# Designing a minibinder for a Desulfovibrio head decoration protein

Target, the head decoration protein: MAPLKHYGEDAPRPLSDIVLEELSMGWCREAGMLAPASAPVPMGAVLALNAAGRYVPYMAELTPGTEASEGVEAVAATHADKAVAVLISRDLPASEDEQPCTVIRRGACVAASNLYWSDSVTDDEKTTALGQLAALGIVPKE

Starting binder, 81 residues: SREAIAAILATYREMKENPAYQDAHYFYLLYREYPSPEARRLIFELMREMVEELRREGQEVFGSELEADRAWLIARFEAEQ

Predicted structure:
Amino acid sequence: MAPLKHYGEDAPRPLSDIVLEELSMGWCREAGMLAPASAPVPMGAVLALNAAGRYVPYMAELTPGTEASEGVEAVAATHADKAVAVLISRDLPASEDEQPCTVIRRGACVAASNLYWSDSVTDDEKTTALGQLAALGIVPKE
Amino acid sequence: SREAIAAILATYREMKENPAYQDAHYFYLLYREYPSPEARRLIFELMREMVEELRREGQEVFGSELEADRAWLIARFEAEQ
Repeated sequence: MAPLKHYGEDAPRPLSDIVLEELSMGWCREAGMLAPASAPVPMGAVLALNAAGRYVPYMAELTPGTEASEGVEAVAATHADKAVAVLISRDLPASEDEQPCTVIRRGACVAASNLYWSDSVTDDEKTTALGQLAALGIVPKE
Repeated sequence: SREAIAAILATYREMKENPAYQDAHYFYLLYREYPSPEARRLIFELMREMVEELRREGQEVFGSELEADRAWLIARFEAEQ
């Protein structure tokens, strides 16, 4: 259950702030599992998948980078750079456990200005992600 | 009052027609707008009905979220009595 402070006032954010149109509830929405998260993931977050098929925030680190050490070359971090969904169930807290969620996967229009992005996602990456979502039938509208 | 009951039911009918309105937001607004015990008890019953409907539609997470919100609002209401 999400804490009240996630909503500011007493009322939770309306789903209609995120989802402008959808063909049908059963077609557009999918149940999924959010991977363990070190920070809260708010409603409207643009999501990608990790190798285990769990949702992570778009551009979440998938594999850590390593500095050169003990005769080993530096290895660059990898990130979840394929946007596939938008979180439409309520804000999920930071947790060491996987958490059930509901996402838009297809057949919907979403309010682009109300999507959530991790602070580290650049404007160019957002543009890329919106195009990826559109190609899947999750059409961002201004 | 009869006016409040009618308004709540009309809002609920609109919510049922549009999947994007089938969430806790509008129940919270109704709860704030119509403070009488009769109106609030109707709101709780409609929330329960929507939880059942969401679950029948395969929306288990949405159903569970709304169920938790209903329990929270009921507890808040009972604390105020």

The site on the target includes a proline-rich loop (D10 to P14), the neighbouring L15 and S16, a patch around M25 and R29, and a surface formed by I88 to R90 and P100 to T102. Binder helix 2 lies along the proline-rich loop, and the binder loop before it reaches target L15, S16, M25 and R29. Helix 3 touches target M25, while helix 4 covers the surface around target I88.

Every structure and outcome here is computed, and none comes from an experiment. Each design is compared with the working design, the best so far. Swaps are always in the binder.

## Helix 2 and the surrounding contacts

Might the E57A variant be expected to bind the target more poorly?

Result: No, predicted binding is similar, and the swap is not kept. E57, in helix 3, rests against target M25, and alanine gives up that contact. Elsewhere, binder W72 picks up target Y7. The glutamate seems dispensable, perhaps because binder P19, L54 and Q59 also cover M25.

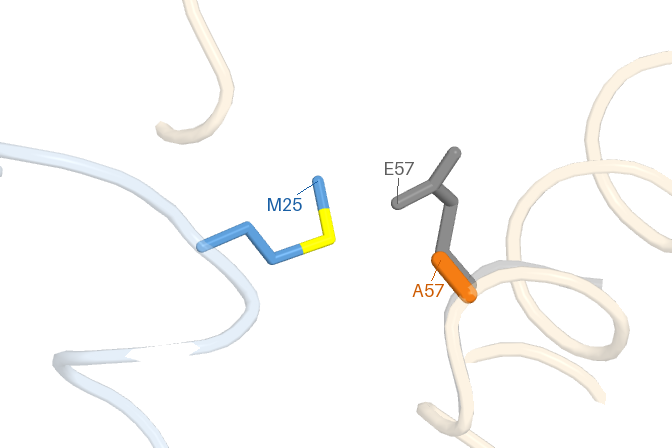
E57A beside target M25, with the old side chain gray, the new one orange and target residues blue. Each close-up shows one of several predicted models, with close polar atoms joined by dashes; the description keeps to bonds found in a majority of the models.

True or false: Y28L, E65Q and W72F together make a weaker binder.

Result: True, it is predicted to be far weaker. Y28, in helix 2, lies against target D10, A11 and P12. In helix 4, E65 forms a salt bridge and a hydrogen bond with target R90, and W72 touches target L4. The variant cannot be placed reliably on the target. Losing a ring or a charge could matter, but the three swaps cannot be separated.

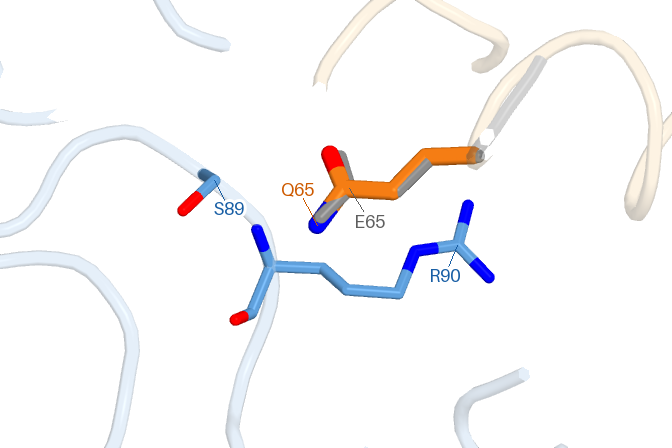
E65Q near target S89 and R90, with the variant laid onto the earlier pose.

Would the L29M variant bind less well than the working design?

Result: Yes, it is expected to bind less well. L29, in helix 2, only grazes target A11, and methionine makes no lasting contact. So small a change explains little, though branched leucine may support the helix packing better than flexible methionine.

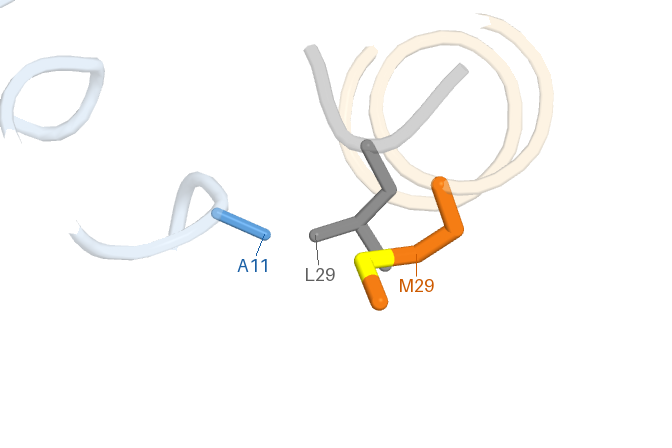
L29M beside target A11.

Predict the consequence of H25R, Y28F and E65W for target engagement.

Result: Probably much weaker engagement. H25, in helix 2, hydrogen-bonds to the backbone of target P12 and sits against P14. The swaps replace this compact ring with a long cation, remove the hydroxyl of Y28, and exchange the acid facing target R90 for a bulky ring. No dependable bound arrangement emerges, and the cause remains unassigned.

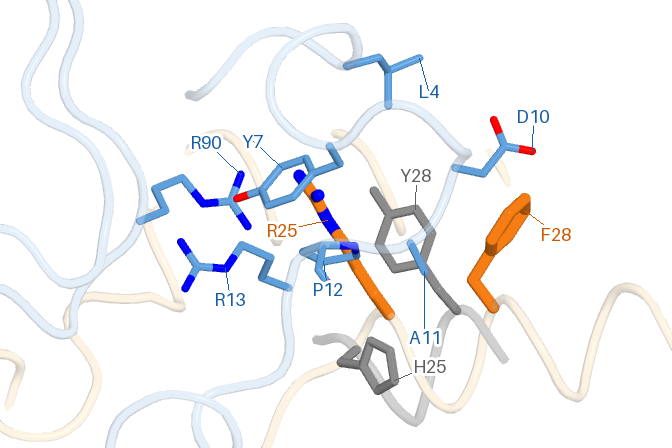
H25R and Y28F near target D10 to R13, overlaid on the earlier pose.

Suppose someone swaps in P19R, D23Y and Y28M. Is that an upgrade for binding?

Result: No, the prediction is a large downgrade. In the binder loop, P19 touches target M25 and makes a backbone hydrogen bond to target R29, while D23 hydrogen-bonds to the backbone of target L15. The variant's position on the target is uncertain. Proline's rigidity and aspartate's short reach may suit this loop, but Y28 loses its ring too.

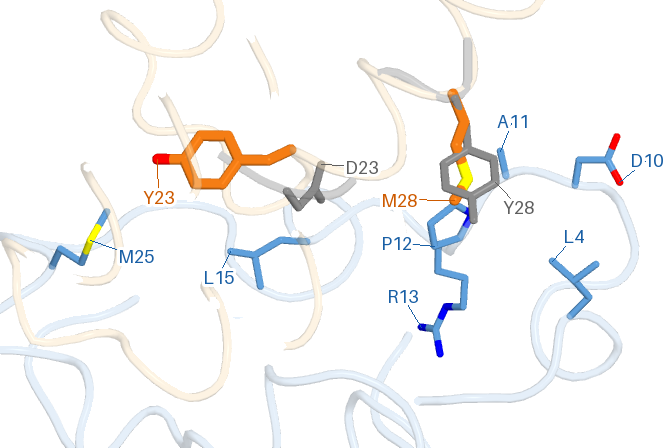
Y28M and D23Y near target D10 to R13 and L15, overlaid on the earlier pose.

## The two ends of helix 2

What is the net effect on binding of A24S, R32H and F77D?

Result: A predicted net gain, and this becomes the working design. In helix 2, A24 only brushes target P12 and R90, whereas serine settles against P12. R32 skims target A11, and histidine has no lasting contact. Position 77, in helix 4, stays clear of the target either way. Binder A68 and W72 lose their contacts with target M1 and L4. This comparison alone cannot say which swap helps.

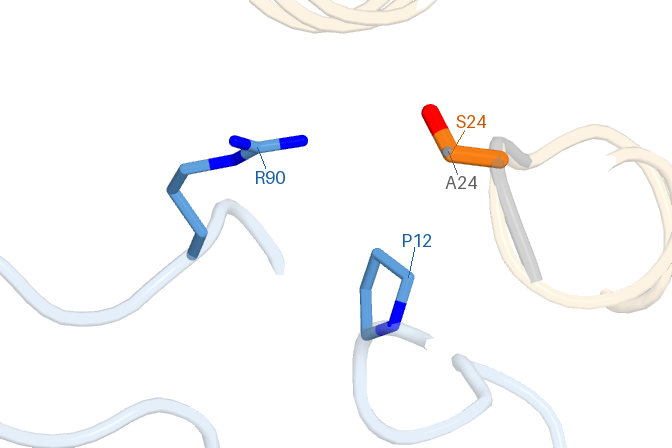
A24S beside target P12 and R90.

Might the H32R variant be expected to bind more poorly?

Result: Yes, poorer binding is expected, so histidine stays. Restoring arginine adds a hydrogen bond to the backbone of target E9, and binder W72 regains target L4, but binder S24 loses target P12. This lone reversal suggests that H32 contributes to the previous gain. It also shows that an added hydrogen bond need not improve a design.

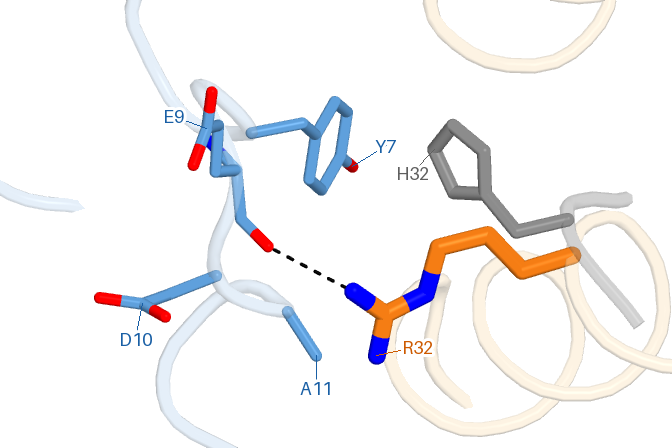
H32R near target Y7, E9, D10 and A11.

True or false: A20K, H32R and S64A together make a weaker binder.

Result: False, predicted binding barely shifts, and the swaps are not kept. A20, in the loop, touches target S16 and V19. Lysine keeps S16, trades V19 for target L20, and hydrogen-bonds to the backbones of S16 and L20. Neither position 32 nor position 64, in helix 4, holds a contact before or after, and binder S24 again loses target P12. The lysine may offset the cost of R32, although S64A could as well.

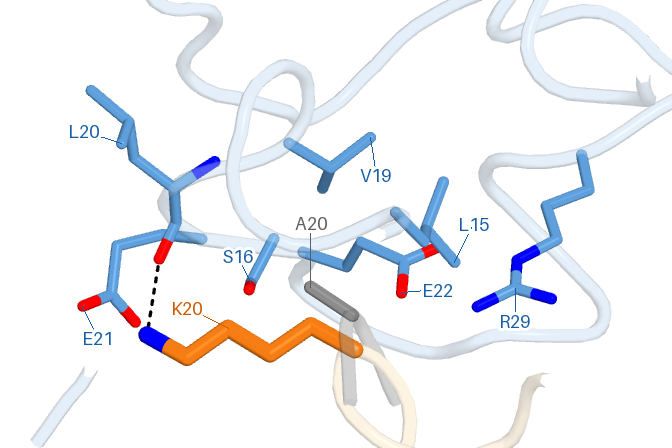
A20K near target S16, V19 and L20.

Would a variant with S24Y, E33L and W72R bind less well than the working design?

Result: Yes, far less well in the prediction, with no trustworthy placement. Of the three original residues, only S24 has a steady contact here, with target P12. Tyrosine may be too large for that spot. Changes to E33 in helix 2 or W72 in helix 4 could also disturb the binder.

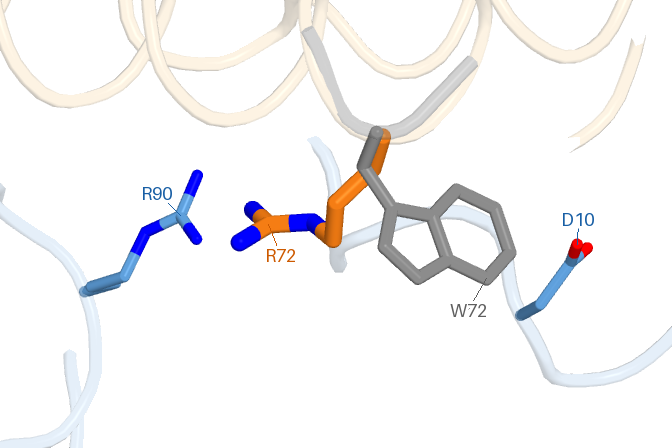
W72R near target D10 and R90, overlaid on the earlier pose.

## Helix 4 and the target's proline-rich loop

Predict the consequence of F62L for target engagement.

Result: Probably much stronger engagement, and L62 joins the working design. F62, in helix 4, contacts target L15, R29, I88, S89 and T102. Leucine keeps all but L15, which binder D23 now leans against. Binder E65 gains contact with target S89 and loses its salt bridge to target R90. A smaller hydrophobic side chain plausibly lets the surfaces seat better.

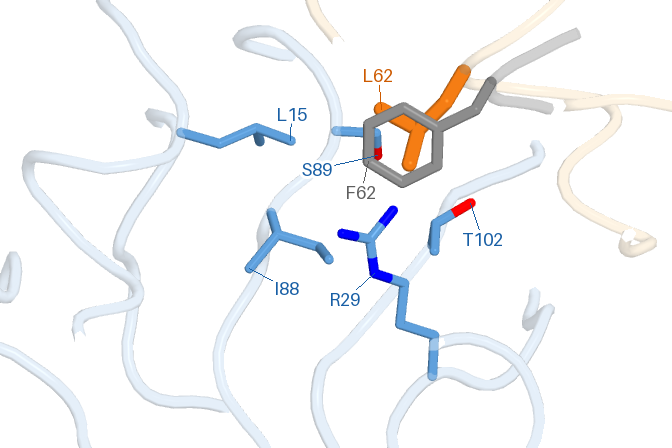
F62L among target L15, R29, I88, S89 and T102.

Suppose someone swaps in H25N, Y26E and Y28E. Is that an upgrade?

Result: No, a steep downgrade is predicted, and the binding geometry becomes uncertain. H25 covers target A11 and P14 and bonds to the P12 backbone. Y26 touches target P14 and hydrogen-bonds to target S16, while Y28 spans target Y7 and D10 to P12. Aromatic rings stack well against proline, so losing all three from helix 2 is a likely cause. The new acids may also be repelled by target D10.

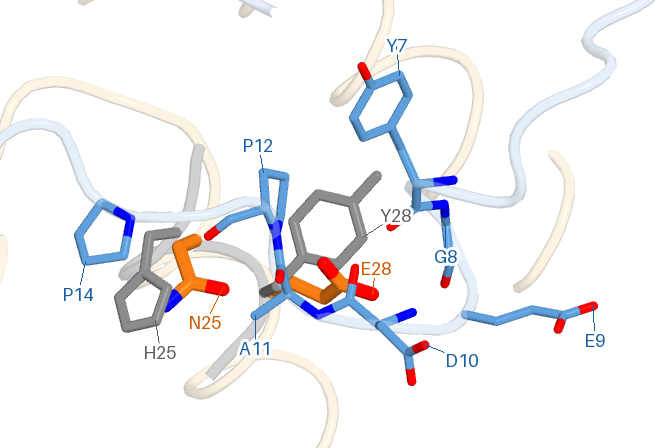
H25N and Y28E along target Y7 to P12 and P14, overlaid on the earlier pose.

What is the net effect on binding of H25Y, E65Q and W72K?

Result: A large net loss is predicted. Y25 still touches target P14 but lacks histidine's contact with A11 and its bond to the P12 backbone. Q65 keeps the hydrogen bond to the backbone of target R90 but leaves S89. K72 drops tryptophan's contact with target G8. Binder Y26 also loses target P14 and binder L62 loses target R29, while binder L29 gains target L4. The loosened hold on the proline-rich loop may matter, but no swap is isolated.

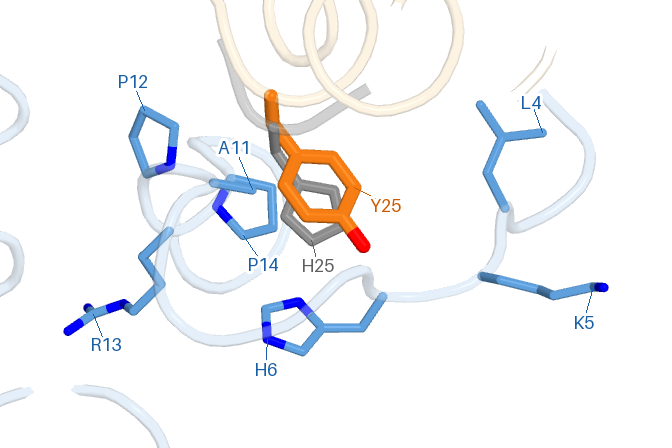
H25Y beside target A11, P12, R13 and P14.

Might the variant with P19R, H25F and E65Q be expected to bind more poorly?

Result: Yes, much poorer binding is expected, and the model cannot settle where it sits. The swaps remove the proline lying against target E22 and M25, and the charge near target R90. Phenylalanine keeps a ring at 25 but cannot donate histidine's hydrogen bond to target P12. Any of these could contribute.

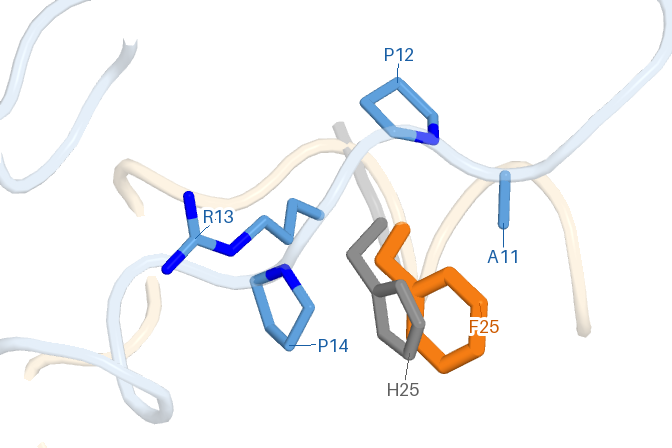
H25F near target A11 to P14, overlaid on the earlier pose.

## The flanks of helices 2, 3 and 4

True or false: with L62 in place, H32R makes a weaker binder.

Result: True, it is predicted to be weaker. Both histidine and arginine only graze target E9. Binder D69 gains a hydrogen bond to target Y7, and binder W72 reaches target L4. The contacts do not explain the loss, but histidine is now favored in both backgrounds.

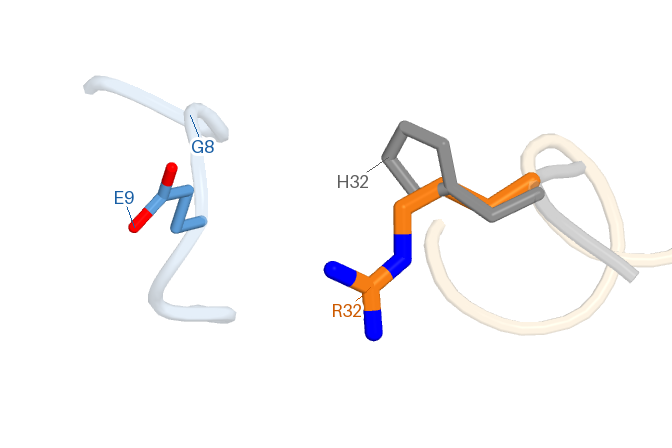
H32R near target G8 and E9.

Would the R48E variant bind less well than the working design?

Result: No, it should bind about as well according to the model, and R48 stays. Neither residue at this helix 3 position holds a target contact, which probably explains why reversing the charge is tolerated.

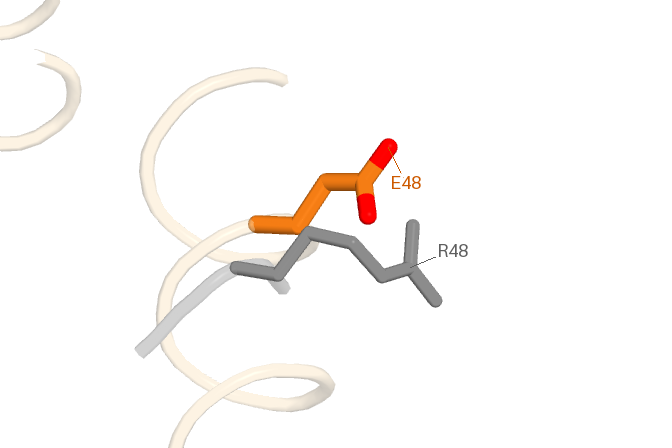
R48E, with no target residue close enough to be drawn.

Predict the consequence of L73S for target engagement.

Result: Probably much weaker engagement, with no reliable placement. L73, in helix 4, has no lasting target contact, so direct contacts cannot explain this. Leucine may brace the binder's hydrophobic core in a way that small, polar serine cannot.

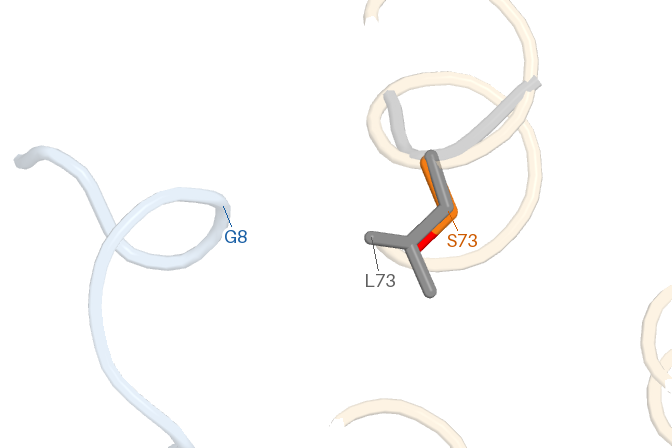
L73S near target G8, overlaid on the earlier pose.

## What this target wants from a binder

The best design carries A24S, R32H, F62L and F77D. It is predicted to bind far better than the starting binder, and its modelled interface is confident.

Final binder: SREAIAAILATYREMKENPAYQDSHYFYLLYHEYPSPEARRLIFELMREMVEELRREGQEVLGSELEADRAWLIARDEAEQ

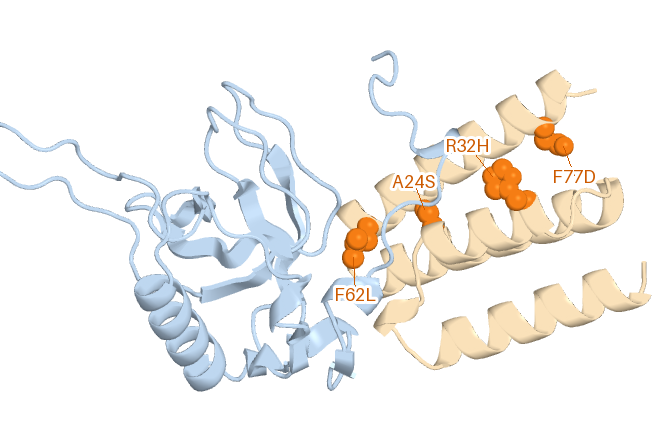
The final complex, with the target pale blue, the binder pale orange and the changed side chains as orange spheres.

The predictions favor leucine over phenylalanine at binder position 62, against target R29, I88, S89 and T102, and histidine over arginine at 32. Along the target's proline-rich loop, they favor a small S24 followed by the rings of H25, Y26 and Y28, with H25 bonding to the P12 backbone. The evidence for these four comes from combined swaps, so their individual shares are unknown.

The favored design also keeps P19, A20 and D23 making hydrogen bonds to target R29, S16 and L15. E65 and D69 face target R90, with D69 supplying the salt bridge, and W72 and R76 meet target G8.

E57A and R48E are predicted to be tolerated. The predictions argue against stripping the rings from helix 2, against replacing L29 with methionine, and especially against replacing L73 with serine, even though those two leucines have little direct contact with the target.